The target is a ubiquitin-like domain-containing protein from Apatococcus, and the sequence here may be just one domain of it. The site spans exposed β-strands, neighboring helices and a few loops, and the binder is a nanobody. All structures and binding outcomes below come from prediction, with nothing measured in an experiment.

Target: MSDNEAKPETQNGEEMSEHVLASVATQDGKKLTFKVKWQAPLQKVFNAFCQRMSLNQDEVVFLHNSERLRKEQTLGEIDYDPEEVIECMQSQVGGA

Starting nanobody: QVQLVESGGGSVQAGGSLRLSCAASGYPISNAFMAWFRQAPGKGDERVAVINGNSGRTNYADSVKGRFTISQDNAKNTVYLQMNSLKPEDTALYYCASIGFEDEFPTDWNWGQGTQVTVSS

A model of the two together, with the target as the first chain:
Amino acid sequence: MSDNEAKPETQNGEEMSEHVLASVATQDGKKLTFKVKWQAPLQKVFNAFCQRMSLNQDEVVFLHNSERLRKEQTLGEIDYDPEEVIECMQSQVGGA
Amino acid sequence: QVQLVESGGGSVQAGGSLRLSCAASGYPISNAFMAWFRQAPGKGDERVAVINGNSGRTNYADSVKGRFTISQDNAKNTVYLQMNSLKPEDTALYYCASIGFEDEFPTDWNWGQGTQVTVSS
Repeated sequence: MSDNEAKPETQNGEEMSEHVLASVATQDGKKLTFKVKWQAPLQKVFNAFCQRMSLNQDEVVFLHNSERLRKEQTLGEIDYDPEEVIECMQSQVGGA
Repeated sequence: QVQLVESGGGSVQAGGSLRLSCAASGYPISNAFMAWFRQAPGKGDERVAVINGNSGRTNYADSVKGRFTISQDNAKNTVYLQMNSLKPEDTALYYCASIGFEDEFPTDWNWGQGTQVTVSS
């Protein structure tokens, strides 16, 4: 399992261009699946999710394993497991 | 237009084995994620196995790890689920599903019709 994850040995860099499935869900259980590359900035996922769900990105946070994600991170950097779900939650910063 | 046709379901005693097949048409499985889902009576869908058709990377639900193996045959454009050490709780309708790498937006799986697996004690 882990041996096939993000192995940067190849000269042509094709592992980092490999697609991965990322799942993002709201607290009410609405889930979208995104086909992205390991090296793509999470900003692309966040933008697409918020646009599709009609959410203001400044009003939500995204969590992986209970830790906040930053838009400049990648799925490779967070060692994302395709069986995991990224949680989109209402931010406490702006309104509470 | 992607079409997925499952086969290989049936009845087997606990401890037995079955191999499911999913024949794909419309585009090469080497350019898609292929997955097996199951729906048991009174339960929601569970994604049991996924293969990245390009890299061959696989992922499994904890409930089936060590017992089920997903694989592909690119020449036949077919994905398999080898199910070993079957238990009564594996009884379910099993679906093949795909997401093509060229699919920019949708986020939905393309589904097959399903094949029934029944495991008796």

Residues are numbered sequentially along each chain, without an antibody numbering scheme. At the start, CDR1's Phe33 rests on target His19, Val20 and Leu21. CDR2 faces the acidic Glu15 and Glu18, framework Arg47 reaches Pro82 and Glu83, and CDR3 gathers around target Lys35. Each variant is made from, and compared with, the best so far: the working design.

## Variant 1: positions 57 and 107

R57P/T107V comes out behind in the prediction. Binder Arg57 forms salt bridges with target Glu15 and Glu18 and a hydrogen bond to the Asn4 backbone, while binder Thr107 only grazes target Thr33 and Arg52. The variant has no reliable pose. Proline removes the charge and constrains the backbone, making it the likelier cause. The starting sequence remains the working design.

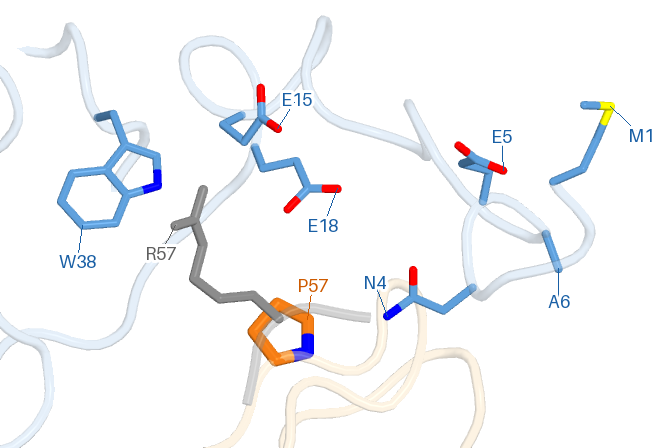
R57P near target Asn4, Glu15 and Glu18, with the old side chain gray, the new one orange and target residues blue. The close-ups each come from a single predicted structure, whose polar contacts are dashed; a bond that most other predictions lack is treated as absent in the text.

## Variant 2: positions 106 and 107

P106I/T107V is predicted to be strongly beneficial. Binder Pro106 has no lasting contact, whereas Ile106 lies against target Phe34. Val107 packs along target Thr33, Phe34 and Lys35 and forms a backbone-to-backbone hydrogen bond with Thr33. Binder Phe105 gains a similar bond with Lys35, and binder Phe33 now touches Lys35 too.

This looks like CDR3 pairing with a target strand. Isoleucine and valine both suit extended backbones, while proline has no amide hydrogen to donate. Since Val107 was also in the first variant, it does not guarantee a gain by itself. The pair becomes the working design.

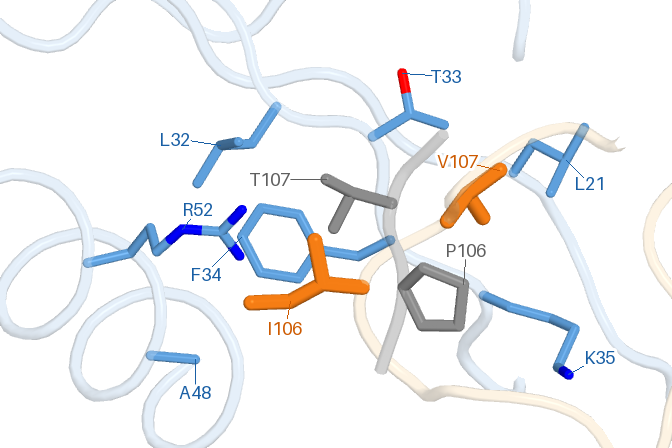
P106I/T107V beside target Thr33, Phe34, Lys35 and Arg52.

## Variant 3: positions 105 and 107

F105Q/V107S falls far behind in the prediction. Binder Phe105 sits among target Phe34, Val36, Lys44, Val45 and Ala48, a largely nonpolar patch between strand and helix. Gln105 loses that packing, and Ser107 loses the valine's packing along the strand. Both backbone hydrogen bonds survive, which suggests that strand pairing needs nonpolar side chains to support it. Neither mutation is kept.

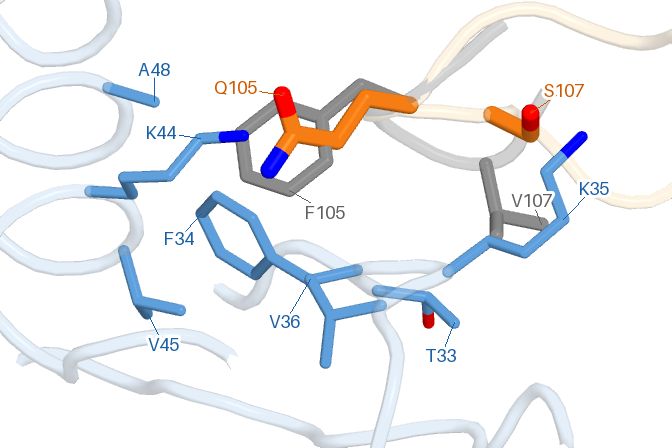
F105Q/V107S with target Thr33 to Val36, Lys44, Val45 and Ala48.

## Variant 4: positions 57 and 59

R57G/N59L is computed to be highly unfavorable and is dropped. Binder Arg57's salt bridge with target Glu18 disappears, and the glycine merely brushes target Glu5. Leu59 contacts target Pro82 and Glu83 just as the asparagine does. The lost charge pair is the most visible explanation, though leucine beside a glutamate may also cost something.

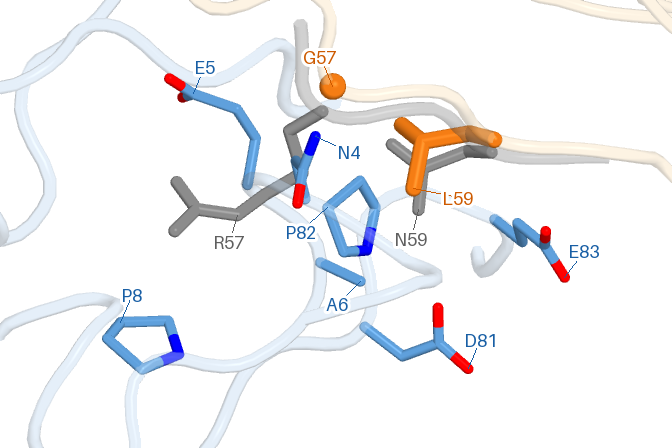
R57G/N59L near target Glu5, Pro82 and Glu83.

## Variant 5: positions 33 and 52

F33Y/N52P is predicted to be very harmful. In the working design, binder Phe33 covers target His19, Val20, Leu21 and Lys35, and binder Asn52 hydrogen-bonds to target Glu18. The variant cannot be placed with confidence. A tyrosine hydroxyl could crowd the ring's site, and proline cannot supply the asparagine's hydrogen bond, so either might be responsible. Both are discarded.

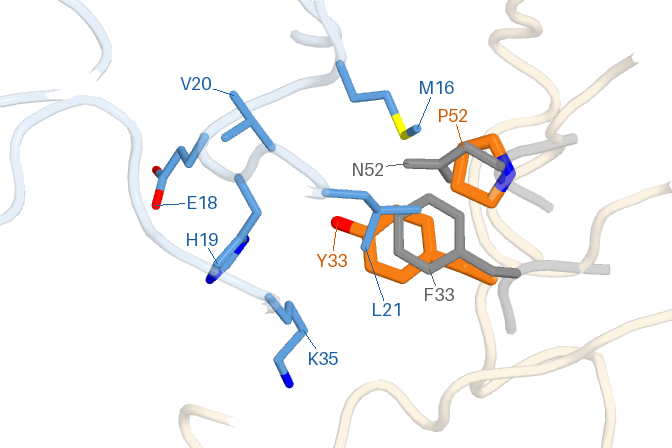
F33Y/N52P beside target Glu18, His19, Val20, Leu21 and Lys35.

## Variant 6: positions 56 and 58

G56R/T58N comes out ahead in the prediction. Neither new residue holds a contact, and binder Thr58's faint touch on target Asn4 is gone. Between them, however, Arg57 now packs against target Glu15 and regains its salt bridge there. The flanking mutations may position that arginine better, or the extra positive charge may suit this acidic region. Both enter the working design.

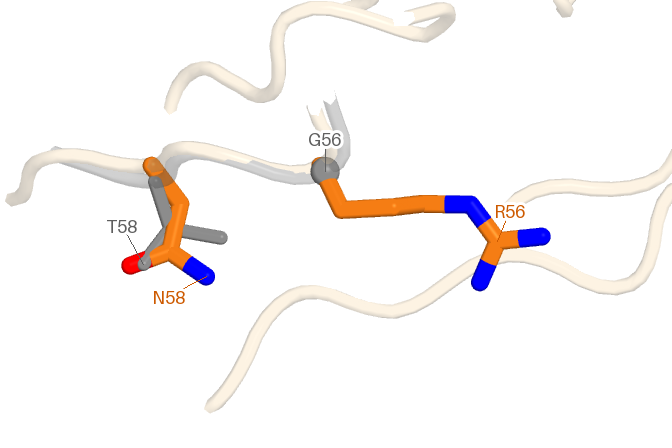
G56R/T58N, with no target residue near enough to be drawn.

## Variant 7: positions 100 and 105

G100D/F105W is predicted to be deleterious. Binder Asp100 only skims target Lys35, as the glycine does, and forms no salt bridge. Trp105 keeps the backbone bond and most of the phenylalanine's packing, but no longer packs on Lys35. These small differences do not clearly explain the loss; the larger ring may fit less well, or the loop may need glycine's flexibility. The working design stands.

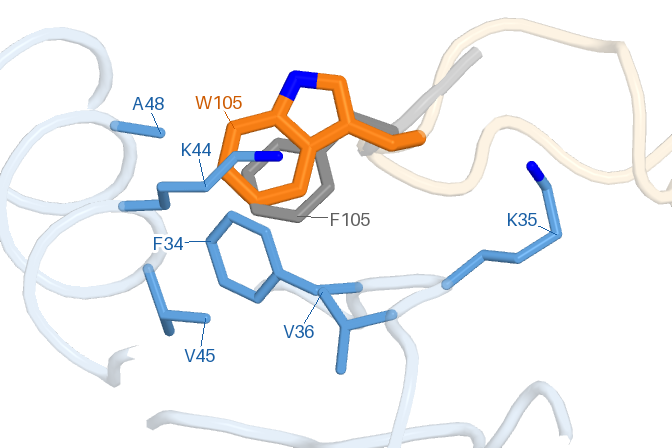
F105W among target Phe34, Lys35, Val36, Lys44, Val45 and Ala48.

## Variant 8: positions 57 and 106

For R57H/I106F, the computed outcome is strongly unfavorable. Binder His57, shorter than arginine and mostly uncharged, loses the salt bridges to target Glu15 and Glu18. Phe106 touches the same target residues as the isoleucine, Phe34 and Arg52, so its extra bulk brings no new partner. The contacts point to position 57, without clearing the phenylalanine. Neither is retained.

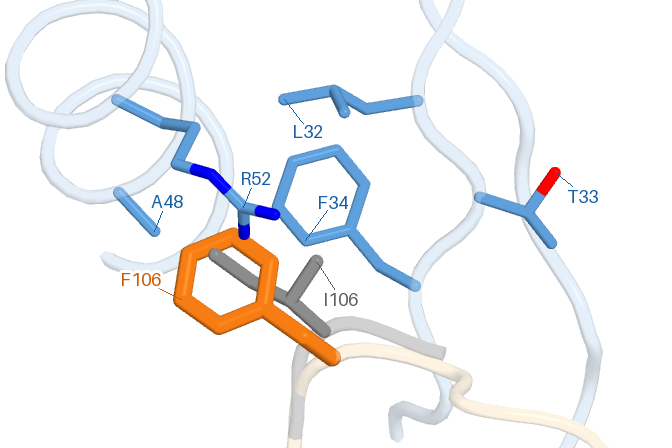
I106F beside target Leu32, Phe34 and Arg52.

## Variant 9: positions 33 and 105

F33L/F105G lands far behind in the prediction and is set aside. It removes two binder rings at once, one on target His19 to Leu21 and the other between target Phe34 and the helix, and no dependable pose emerges. Glycine presumably leaves the latter patch uncovered and loosens CDR3, while leucine lacks phenylalanine's flat face.

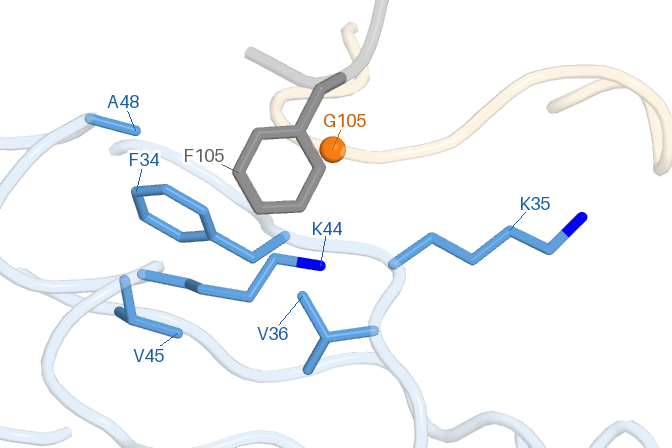
F105G with target Phe34, Val36, Val45 and Ala48.

## Variant 10: positions 50 and 107

V50E/V107L is predicted to be severely deleterious. Binder Val50 lies just within reach of target Leu21, and Val107 fits along target Thr33 to Lys35. The variant's binding mode is uncertain. Glutamate may put a charge in nonpolar surroundings, and leucine lacks the β-branching that favors a strand. Both valines stay.

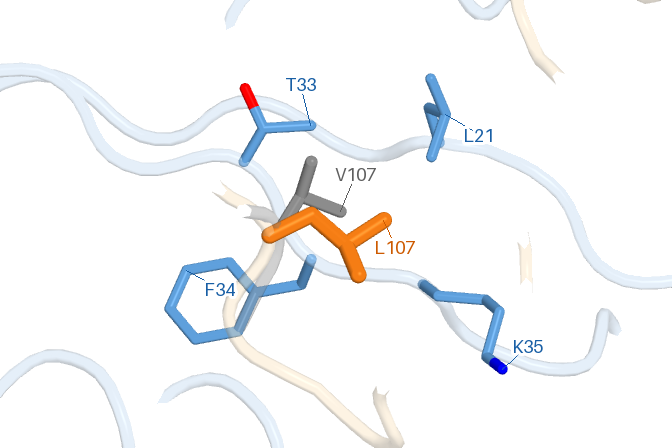
V107L near target Leu21, Thr33, Phe34 and Lys35.

## Variant 11: positions 33 and 106

The prediction puts F33S/I106M far behind, so it is not carried forward. Binder Phe33's packing on target His19 to Leu21 and Ile106's on target Phe34 and Arg52 give way to an unresolved pose. Serine is probably too small to replace the ring, and methionine is more flexible than isoleucine, but their shares cannot be separated.

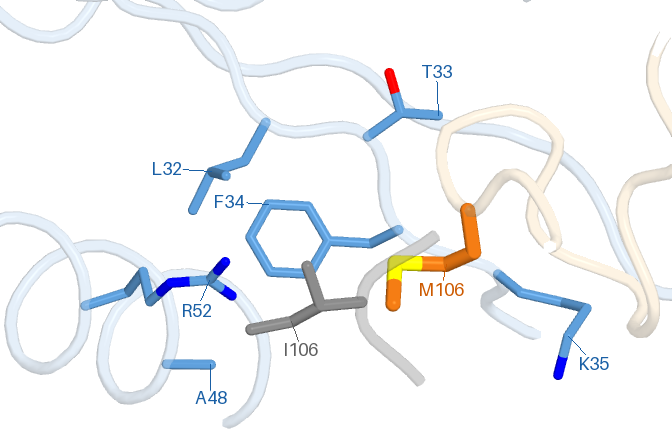
I106M, with the variant overlaid on the earlier design's pose, near target Phe34 and Arg52.

## Variant 12: positions 57 and 101

R57H/F101W is computed to be unfavorable. Binder His57 only grazes target Glu15 and Glu18, and Trp101 loses the hydrogen bond that Phe101's backbone makes to target Lys35. CDR3 seems to shift: binder Ile99 reaches target Leu21 and Ile106 reaches target Leu32, while Val107 leaves target Phe34. The new packing apparently cannot offset the losses, and the working design is unchanged.

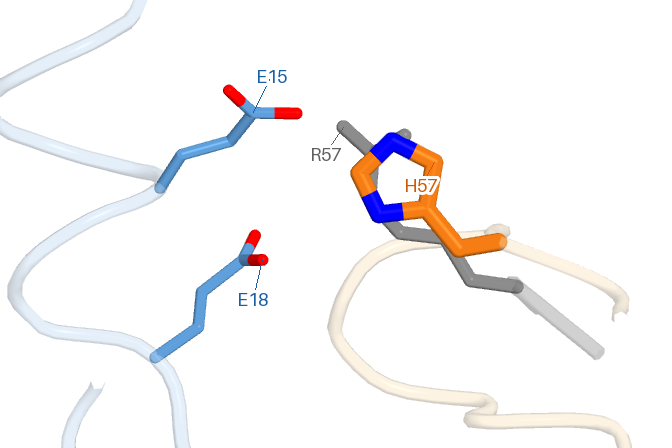
R57H beside target Glu15 and Glu18.

## Variant 13: positions 28 and 105

P28S/F105P is predicted to be markedly harmful and yields no trustworthy pose. Binder Pro28 has no regular target contact, although it may shape CDR1. Proline at 105 is the stronger suspect, since it removes the ring from the nonpolar patch and could disrupt backbone pairing with target Lys35. Neither mutation is adopted.

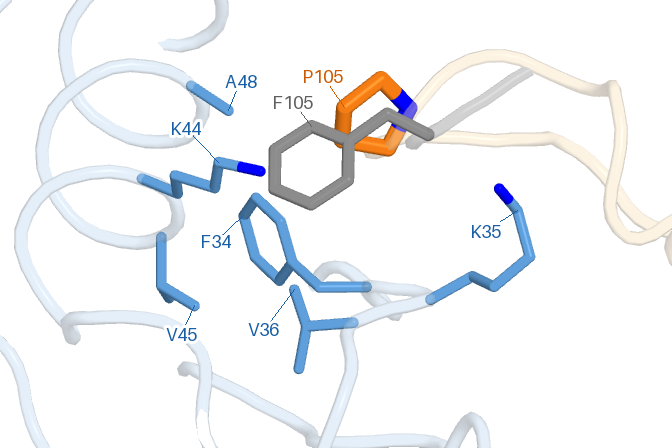
F105P with target Phe34, Lys35, Val36 and Ala48.

## Variant 14: positions 105 and 106

F105I/I106R comes out far behind in the prediction. The complex is too uncertain to assign new contacts. Isoleucine at binder position 105 may not span the patch that phenylalanine covers, and arginine at 106 would bring a positive charge close to target Arg52. Phe105 and Ile106 remain.

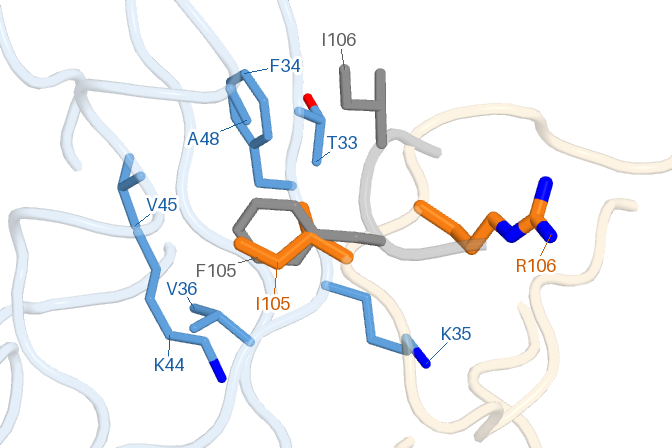
F105I/I106R near target Phe34, Lys35, Val45 and Ala48.

## Variant 15: positions 31 and 99

N31S/I99W is predicted to be helpful. Binder position 31 makes no sustained contact before or after. Trp99 packs on target Lys35, as the isoleucine does, while binder Phe33 gives up its contact with that lysine. A broad indole may cover the lysine's aliphatic stem better, but the contacts alone do not explain the gain or assign it to one mutation. Both join the working design.

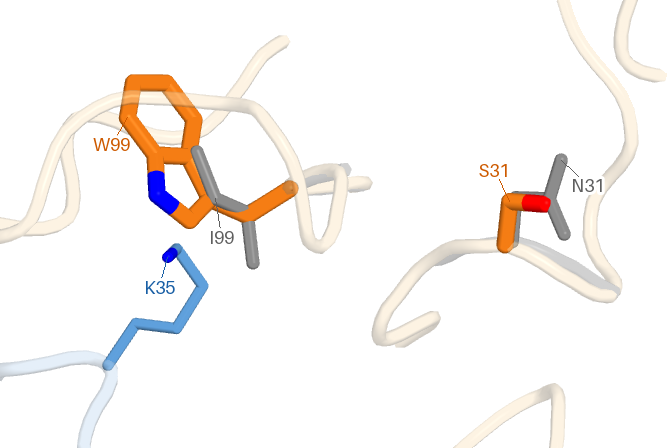
N31S/I99W with target Lys35.

## Variant 16: positions 99 and 106

W99F/I106W is computed to be strongly unfavorable. Binder Phe99 still packs on target Lys35, and Trp106 extends beyond target Phe34 to Leu32, Ala48, Phe49 and Arg52. Binder Phe33 regains Lys35 and Asn59 gains target Pro82. However, binder Asn52 loses its hydrogen bond to target Glu18, and Phe101 leaves target His19. The bulky tryptophan may displace the nanobody, though the smaller ring at 99 could also contribute. The pair is dropped.

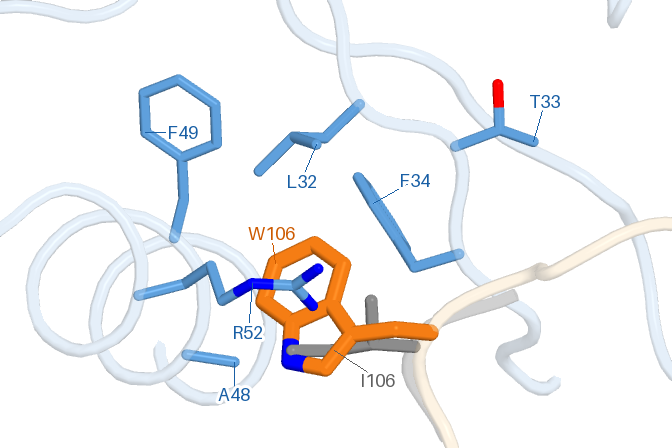
I106W among target Leu32, Phe34, Ala48, Phe49 and Arg52.

## The overall design and the target's preferences

The best design is variant 15, carrying N31S/G56R/T58N/I99W/P106I/T107V. It comes out far ahead of the start in the prediction, with a confidently modelled interface.

Final nanobody: QVQLVESGGGSVQAGGSLRLSCAASGYPISSAFMAWFRQAPGKGDERVAVINGNSRRNNYADSVKGRFTISQDNAKNTVYLQMNSLKPEDTALYYCASWGFEDEFIVDWNWGQGTQVTVSS

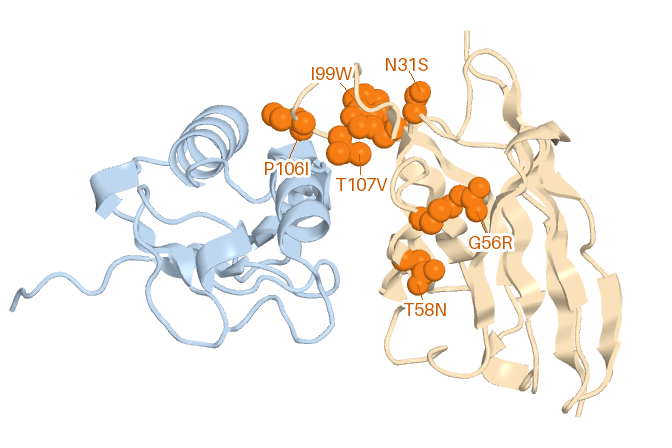
The whole final complex, with the target pale blue, the binder pale orange and side chains that differ from the start as orange spheres.

The predictions favor a CDR3 that pairs its backbone with target Thr33 and Lys35 and backs this with nonpolar side chains: Phe105 between strand and helix, and β-branched Ile106 and Val107 against target Phe34. Target Lys35 is a hub, packing against binder Trp99 and hydrogen-bonding to the backbones of Phe101 and Asp103.

On the neighboring strand, target His19 to Leu21 are best served by binder Phe33, with Trp109 also on Leu21. Acidic target Glu15 and Glu18 favor the long, positive Arg57, supported at Glu18 by hydrogen bonds from binder Asn52 and Ser55. Binder Arg56 and Asn58 appear to act indirectly.

The predictions argue against removing Arg57's charge, replacing Phe33 or Phe105, putting proline in the pairing segment, or placing large aromatics at 106 even when they reach more of the target. Because mutations came in pairs, each single-position preference remains an inference.